# Minibinder variants against the N-terminal domain of RsbT co-antagonist protein RsbRD

The target is the N-terminal domain-containing RsbT co-antagonist protein RsbRD from an uncultured sulfate-reducing bacterium.

Target sequence: MGLEALLKEHREVILEGWFARIIGTYPDVTSRFLAKQKDRFQNPVGYAITQSIGPIYDQVASAMDTDQLLEALDGIVRIRSVQDFTPTEAIGFVFQLKAVIRREIGDRVRELERWDDLAELESRVDRVALLAFEKYTECRENLHQVRNREVENRAARVLGRVKAGSANSQHEEEPIDDDV

Starting binder sequence: SEREKAVEAAKEEMKKLYREFKKAYDEDPGGRTIEYALVALKVTERIIELLVAAGVEPDSDEPSDILKEVIEEAN

Computed backbone of the complex, before any changes:
């Protein structure tokens, strides 16, 4: 039996274990909520994680199509990029897949003498981590642009309010009003 | 009861959160923008805070029941 067949056979238990590792990076209360609530509208964050990890796993186990991997990574990486995580925390979940795979099928890989195939698979996971970092960087740049636009919009509203207030009334408490 | 009153107050705020997320989802059903991610995170975190403040266990069946009512009442 080849490694690809083992990965298909154990897909659900591996994904369950990987999901558990990912939500384990959250505080206890949050991880318990994410583990239980599955609906998109009840749990937007947990839904994004669940929808991402299946397609990522399937690509690691088969074609390693870069465009499909980037598409699958987009949801989970985007969510984690706006959370209060370091880059290591935000994308480190990818490496947890290696530990889960070894836990679930490591004995079978040893019995079937498929060690070289497992090493190749783990190299694929490392490449997914690099793609995740590329996506993370893009998401952080986009977040910065959104934050900058919000700062500029607030500044414009403040300037508009100050000009209108100066023309119509004098309030010591108005921002940037001429006092006195 | 005080608990039932706390849950009802939490539901009112959850309806506002649901409407906010629904709007983000309708504008970006694929979830491809940072704006969507920010709303998804805000909504999820705030719902968890409200459930805990109302004394609801986050890993029980009660959150799903409450949120189903919230969604039905907000639509």
């Amino acid at each position: 039996m080849g490694l690809e067949a083992l990965l298909k056979e154990h897909r659900e238990v591996i994904l369950e274990g990987w999901f558990a590792r990912i939500i384990g990076t959250y505080p206890d209360v949050t991880s318990r909520f994410l583990a239980k609530q599955k609906d998109r509208f009840q749990n937007p964050v947990g839904y994004a994680i669940t929808q991402s990890i299946g397609p990522i796993y399937d690509q690691v186990a088969s074609a390693m199509d870069t465009d499909q991997l980037l598409e699958a990574l987009d949801g989970i990486v985007r969510i984690r990029s706006v959370q209060d995580f370091t880059p290591t925390e935000a994308i480190g979940f990818v490496f947890q897949l290696k530990a889960v795979i070894r836990r679930e099928i490591g004995d079978r890989v040893r019995e079937l003498e498929r060690w070289d195939d497992l090493a190749e698979l783990e190299s694929r996971v490392d490449r997914v981590a690099l793609l995740a970092f590329e996506k993370y960087t893009e998401c952080r740049e986009n977040l910065h642009q959104v934050r900058n636009r919000e700062v500029e919009n607030r500044a414009a509203r403040v300037l508009g309010r100050v000009k209108a207030g100066s023309a119509n009334s004098q309030h010591e408490e108005e921002p940037i009003d001429d006092d006195v | 009861s005080e608990r039932e009153k706390a849950v009802e107050a939490a539901k009112e705020e959850m309806k506002k959160l649901y409407r906010e997320f629904k709007k983000a989802y309708d504008e970006d059903p694929g979830g491809r923008t940072i704006e969507y991610a920010l709303v998804a995170l805000k909504v999820t975190e705030r719902i968890i805070e409200l459930l805990v403040a109302a004394g609801v266990e986050p890993d029980s069946d009660e959150p799903s029941d409450i949120l189903k009512e919230v969604i039905e009442e907000a639509n």

All structures and changes in binding described here are computational predictions, not measurements.

1. V70A, in the binder's third helix, sharply decreases predicted affinity. V70 has no stable contact with the target, yet with alanine here the complex can no longer be modelled with confidence. No direct contact explains this. One possibility is that the branched valine supports the binder's own helical packing, and that a lone methyl group leaves a gap. The starting design remains the baseline, on which each variant is built until another improves on it.

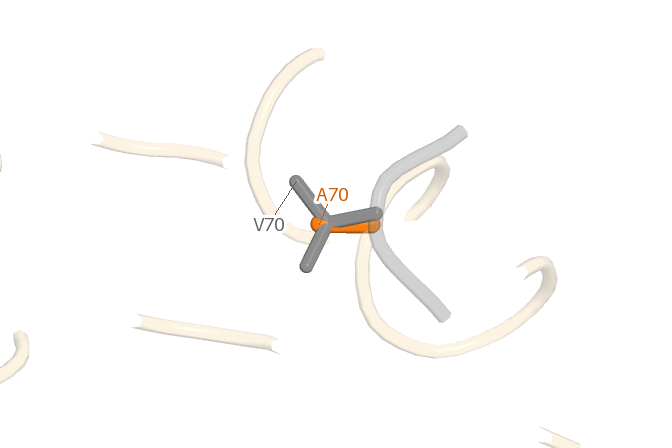
V70A laid onto the earlier design's pose, with the old side chain gray and the new one orange; target residues, blue in the close-ups, are too distant to be drawn here. Each close-up shows one of several predicted models, with close polar atoms joined by dashes; the discussion ignores those that don't recur across predictions.

2. With Y25L, in the first helix, predicted binding is about the same. The tyrosine rests against target R40 and F41, whereas leucine only grazes R40. Elsewhere, binder Y36 gains a hydrogen bond to target R40, and binder V43 and I47 meet target F41. These contacts may compensate for the missing ring. The baseline keeps Y25.

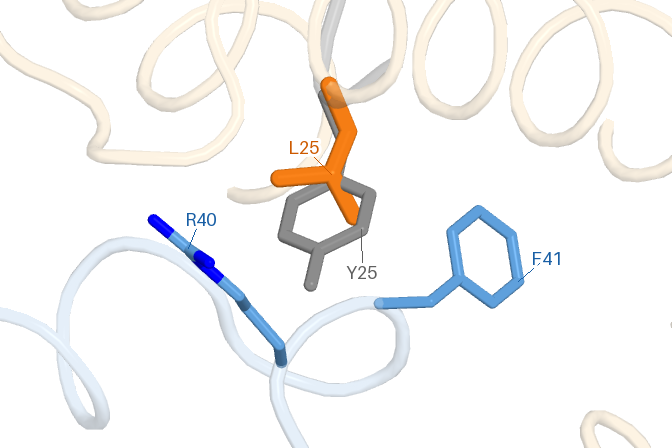
Y25L with target residues R40 and F41.

3. I34A, in the second helix, leaves predicted affinity essentially unchanged. Isoleucine lies against target V82, C139, N142, L143 and V146. Alanine gives up V82 and C139, but keeps the rest and adds a backbone hydrogen bond to N142. Binder Y18 also gains contact with target Q42, while binder S60 loses its backbone hydrogen bond to target Q37. This largely nonpolar patch appears to accept a small side chain as readily as a larger one. I34 stays.

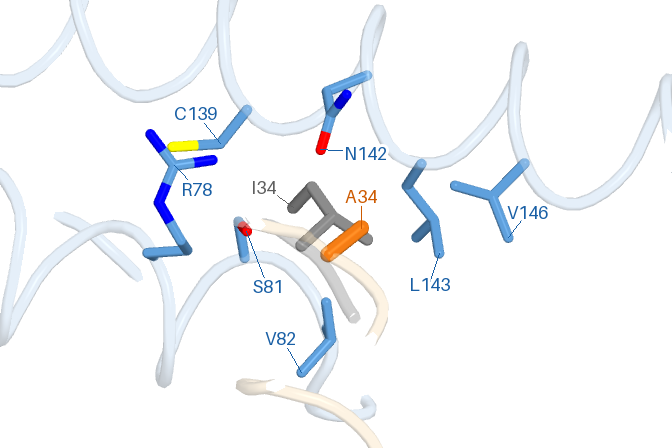
I34A with target residues including V82, C139, N142, L143 and V146.

4. E72A is predicted to stabilize the complex. Neither glutamate nor alanine at this third-helix position makes a lasting contact with the target, so the contacts do not account for the gain. Alanine favors helical structure, and removing a negative charge near the end of a helix may also steady it, though both explanations are inferences. E72A is carried forward into the new baseline.

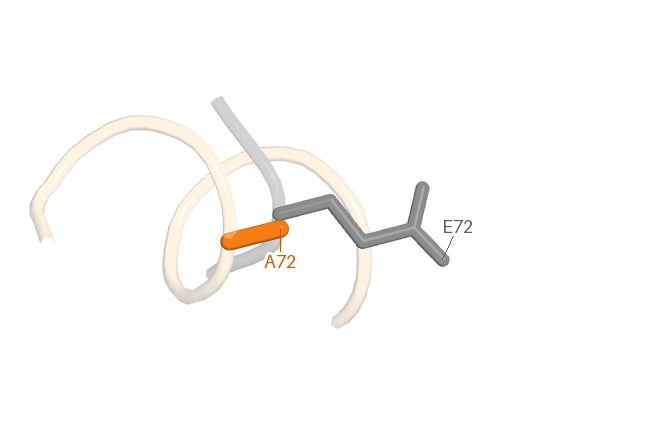
E72A, with no target residue near enough to be drawn.

5. L51M, in the second helix, is expected neither to help nor to hurt. Leucine touches target F33, while the more flexible methionine finds no consistent partner. Meanwhile, binder F21 gains contact with target R40, binder K22 with target F41, and binder T44 forms a hydrogen bond to the backbone of target V45. The leucine contact seems either minor or offset by these gains. The mutation is not retained.

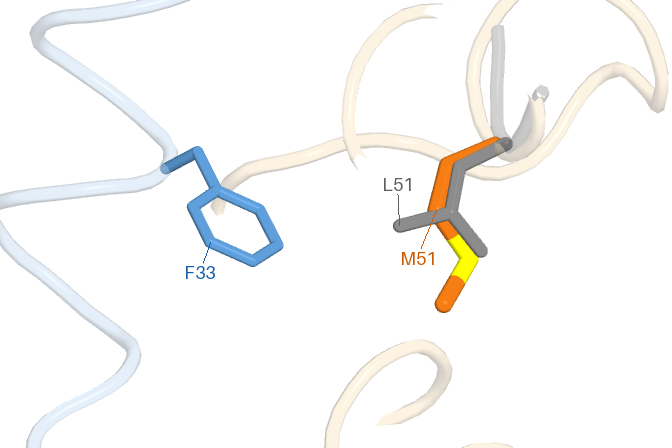
L51M with target residue F33.

6. Predicted binding holds level with T33S, in the loop before the second helix. Both threonine and serine only brush target R78. The mutation keeps the hydroxyl and removes a methyl group that apparently contributes little to the interface. The baseline is unchanged.

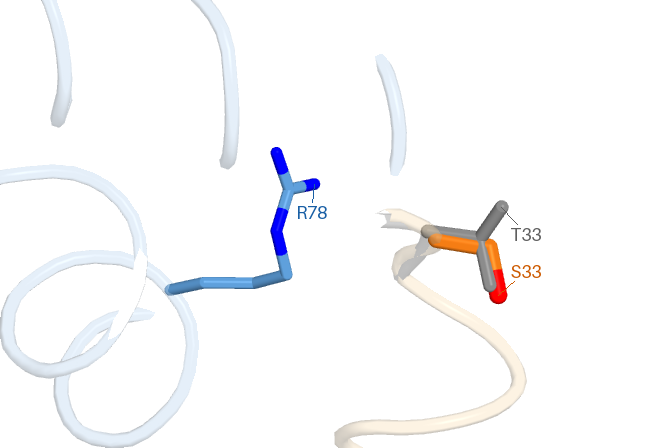
T33S with target residue R78.

7. A37K weakens predicted binding. The alanine, in the second helix, sits against target R78 and V82, while lysine contacts R78 and I79 instead. The variant also loses the backbone hydrogen bond from binder G31 to target R78, the contact of binder I34 with target C139, and the salt bridge from binder E35 to target R149. A long, positive side chain beside an arginine and nonpolar residues probably unsettles this part of the interface. A37 is kept.

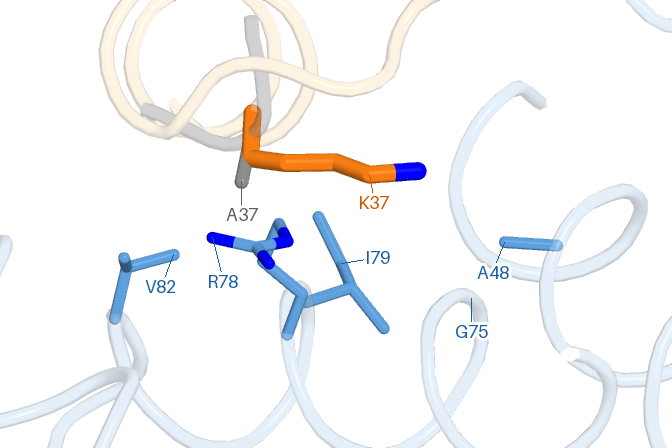
A37K with target residues including R78, I79 and V82.

8. A40M is predicted to destabilize the complex severely. The alanine, also in the second helix, lightly touches target P44, V45 and I79. With methionine, no reliable arrangement of the two proteins emerges, so there are no new contacts to compare. The likely cause is crowding: light contact from a methyl group need not mean there is room for a longer side chain. The baseline keeps alanine.

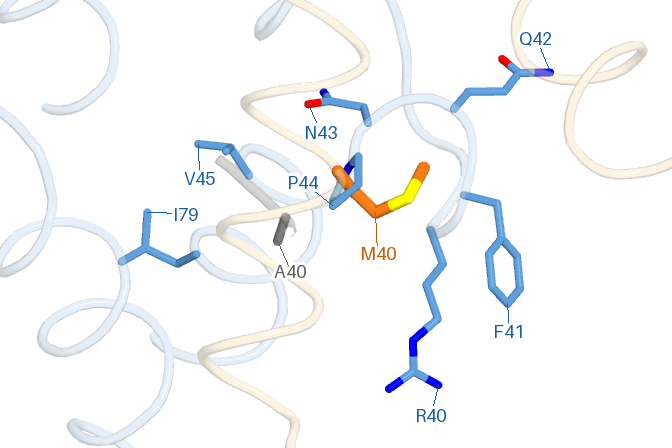
A40M laid onto the earlier design's pose, with target residues including P44, V45 and I79.

9. Predicted affinity decreases with F21N, in the first helix. Phenylalanine packs against target F41 and P44. Asparagine still touches F41 and forms a hydrogen bond to its backbone, but no longer reaches P44. Aromatic rings pair well with other aromatics and with proline, and the new hydrogen bond apparently does not make up for that packing. F21N is discarded.

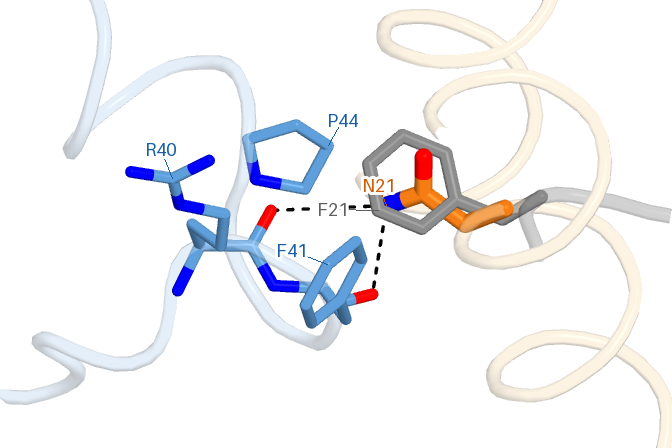
F21N with target residues R40, F41 and P44.

10. F21E is also expected to hurt. Glutamate forms a salt bridge with target R40 and keeps contact with F41, but loses P44. Binder I47 gains contact with target F41 as binder Y25 loses it, and the backbone hydrogen bonds from binder P58 and S60 to target Q37 disappear. Both polar replacements thus add a polar interaction and still fall short, suggesting that nonpolar ring packing matters more here. F21 stays.

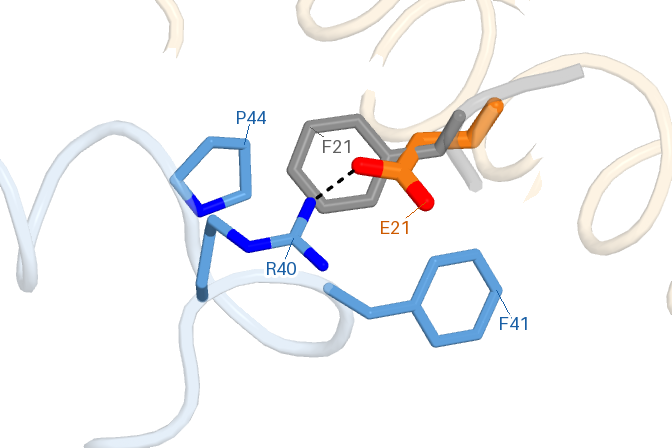
F21E with target residues R40, F41 and P44.

11. With P58K, in the loop between the second and third helices, predicted binding is weaker. Proline nestles against target V29, R32 and F33 and makes a backbone hydrogen bond to target Q37. Lysine keeps only glancing contact with V29 and F33. Nearby, binder E57 loses its salt bridge to target R32, and binder S60 and S64 lose hydrogen bonds to target Q37 and Q42, respectively. These losses suggest that proline's rigid ring holds the loop in position. The baseline keeps P58.

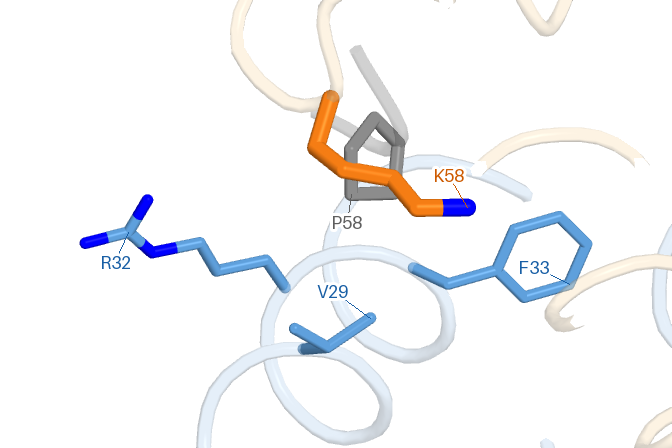
P58K with target residues V29, R32 and F33.

12. P58E decreases predicted affinity too. Glutamate keeps contact with target V29 and R32 and forms a salt bridge with the latter, but gives up proline's contacts with F33 and Q37. Binder E57, S60 and S64 lose the same interactions as with lysine, so the new salt bridge merely replaces the one from E57. Since both charges do poorly, losing the proline seems a better explanation than the sign of the charge. The mutation is dropped.

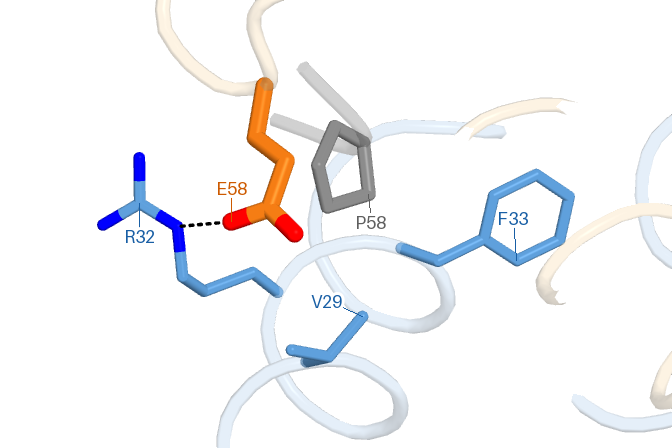
P58E with target residues V29, R32 and F33.

13. I34K is predicted to destabilize the complex. In the baseline, isoleucine spans target R78, V82, C139, N142, L143 and V146, but lysine holds only L143. Binder G31, E35 and A37 lose their interactions with target R78, R149 and V82, respectively. Gains for binder F21, K22 and R32, with target R40, F41 and E71, do not make up the difference. Because alanine is tolerated here, the trouble is probably a long, positive side chain on a largely nonpolar patch flanked by arginines. I34 is retained.

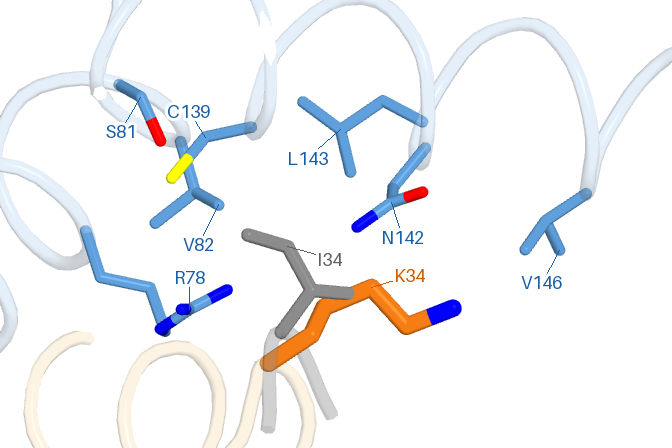
I34K with target residues including R78, V82, C139, N142, L143 and V146.

14. Predicted binding is much weaker with P58D. Aspartate contacts target R32 and forms a salt bridge with it, but loses proline's contacts with V29, F33 and Q37. Binder E57 and D59 both lose their salt bridges to target R32, and D59 no longer packs against it, although binder S60 gains a backbone hydrogen bond to target K36. The short aspartate appears to displace its acidic neighbors while preserving even less of proline's packing than glutamate does. The baseline is unchanged.

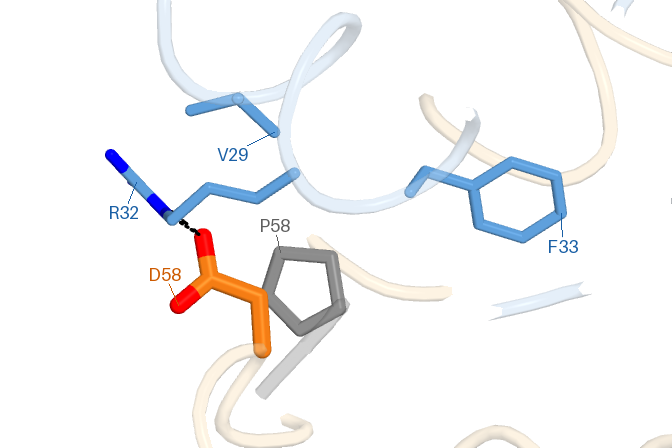
P58D with target residues V29, R32 and F33.

15. P63A, near the start of the third helix, increases predicted affinity. Proline and alanine both just skim target Q37, so the contact changes lie elsewhere. Binder Y18, T44 and D59 gain packing against target Q42, F33 and K36, respectively, while binder S60 and S64 lose their hydrogen bonds to target Q37 and Q42. Releasing this proline's backbone constraint may let the binder settle more closely against the target. P63A joins E72A in the baseline.

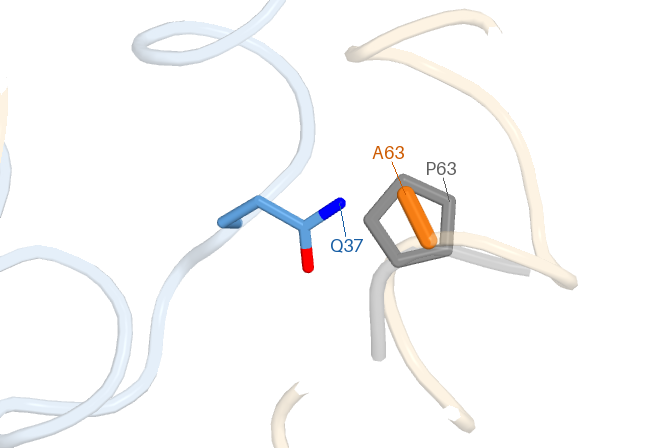
P63A with target residue Q37.

16. P58F is expected to hurt considerably. In this baseline, proline contacts target R32 and F33. Phenylalanine touches V29 and F33 and keeps the backbone hydrogen bond to Q37, but leaves R32. Binder D59, Y18 and A37 also lose packing against target R32, Q42 and I79, respectively, hinting at a shift across the interface. With a bulky nonpolar residue faring poorly as well as the charged ones, this position probably depends on proline's compact shape and fixed backbone. P58 stays.

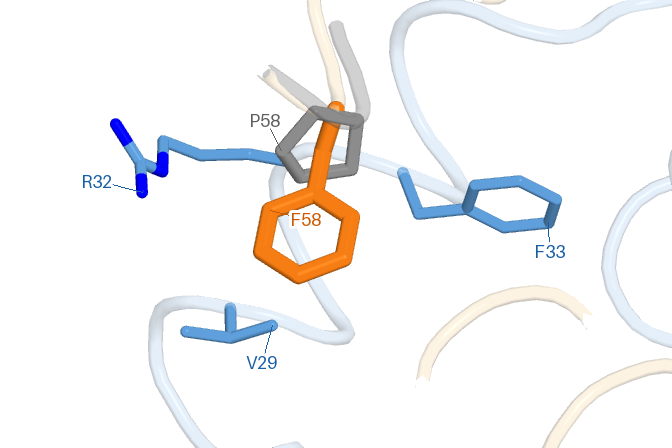
P58F with target residues V29, R32 and F33.

The best design overall carries E72A and P63A, and its predicted binding is much stronger than that of the starting design, with a confidently modelled interface.

Final binder sequence: SEREKAVEAAKEEMKKLYREFKKAYDEDPGGRTIEYALVALKVTERIIELLVAAGVEPDSDEASDILKEVIAEAN

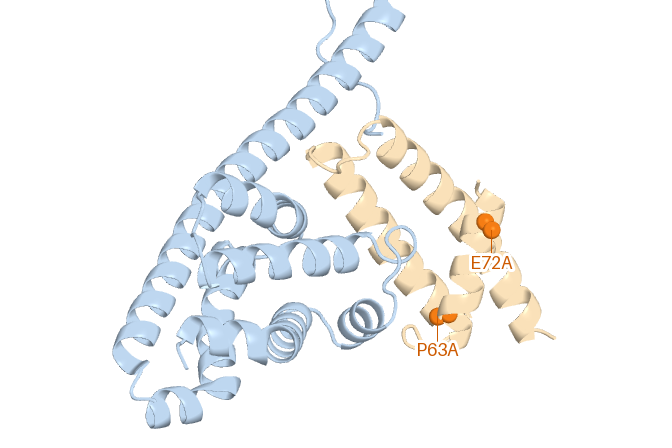
The whole final complex, with the target pale blue, the binder pale orange and the side chains that differ from the start as orange spheres.

The predictions favor nonpolar packing at three parts of this target. Target F41 and P44 suit an aromatic ring at binder position 21, with Y18 and Y25 also against F41, although leucine is tolerated at 25. The surface around target V82, L143 and V146 takes binder I34, A37, L38 and L41, and position 34 accepts either isoleucine or alanine. Target F33 is met by binder T44, I47, I48, L51, P58 and L67. Of these, proline at 58 is preferred to every replacement tried, while methionine is tolerated at 51.

Complementary charges border these patches in the final model. Binder R32 pairs with target E71, binder E35 with target R149, binder E57 and D59 with target R32, and binder D61 with target K36. None of these binder residues is itself mutated, so their individual value is untested.

The predictions also favor keeping alanine at binder positions 37 and 40 and valine at 70, and placing alanine at 63 and 72. The results at 63, 70 and 72 suggest that residues with little or no target contact can matter as much as those in the interface. They argue against lysine at 34 or 37, extra bulk at 40, and trading the rings at 21 or 58 for a new hydrogen bond or salt bridge.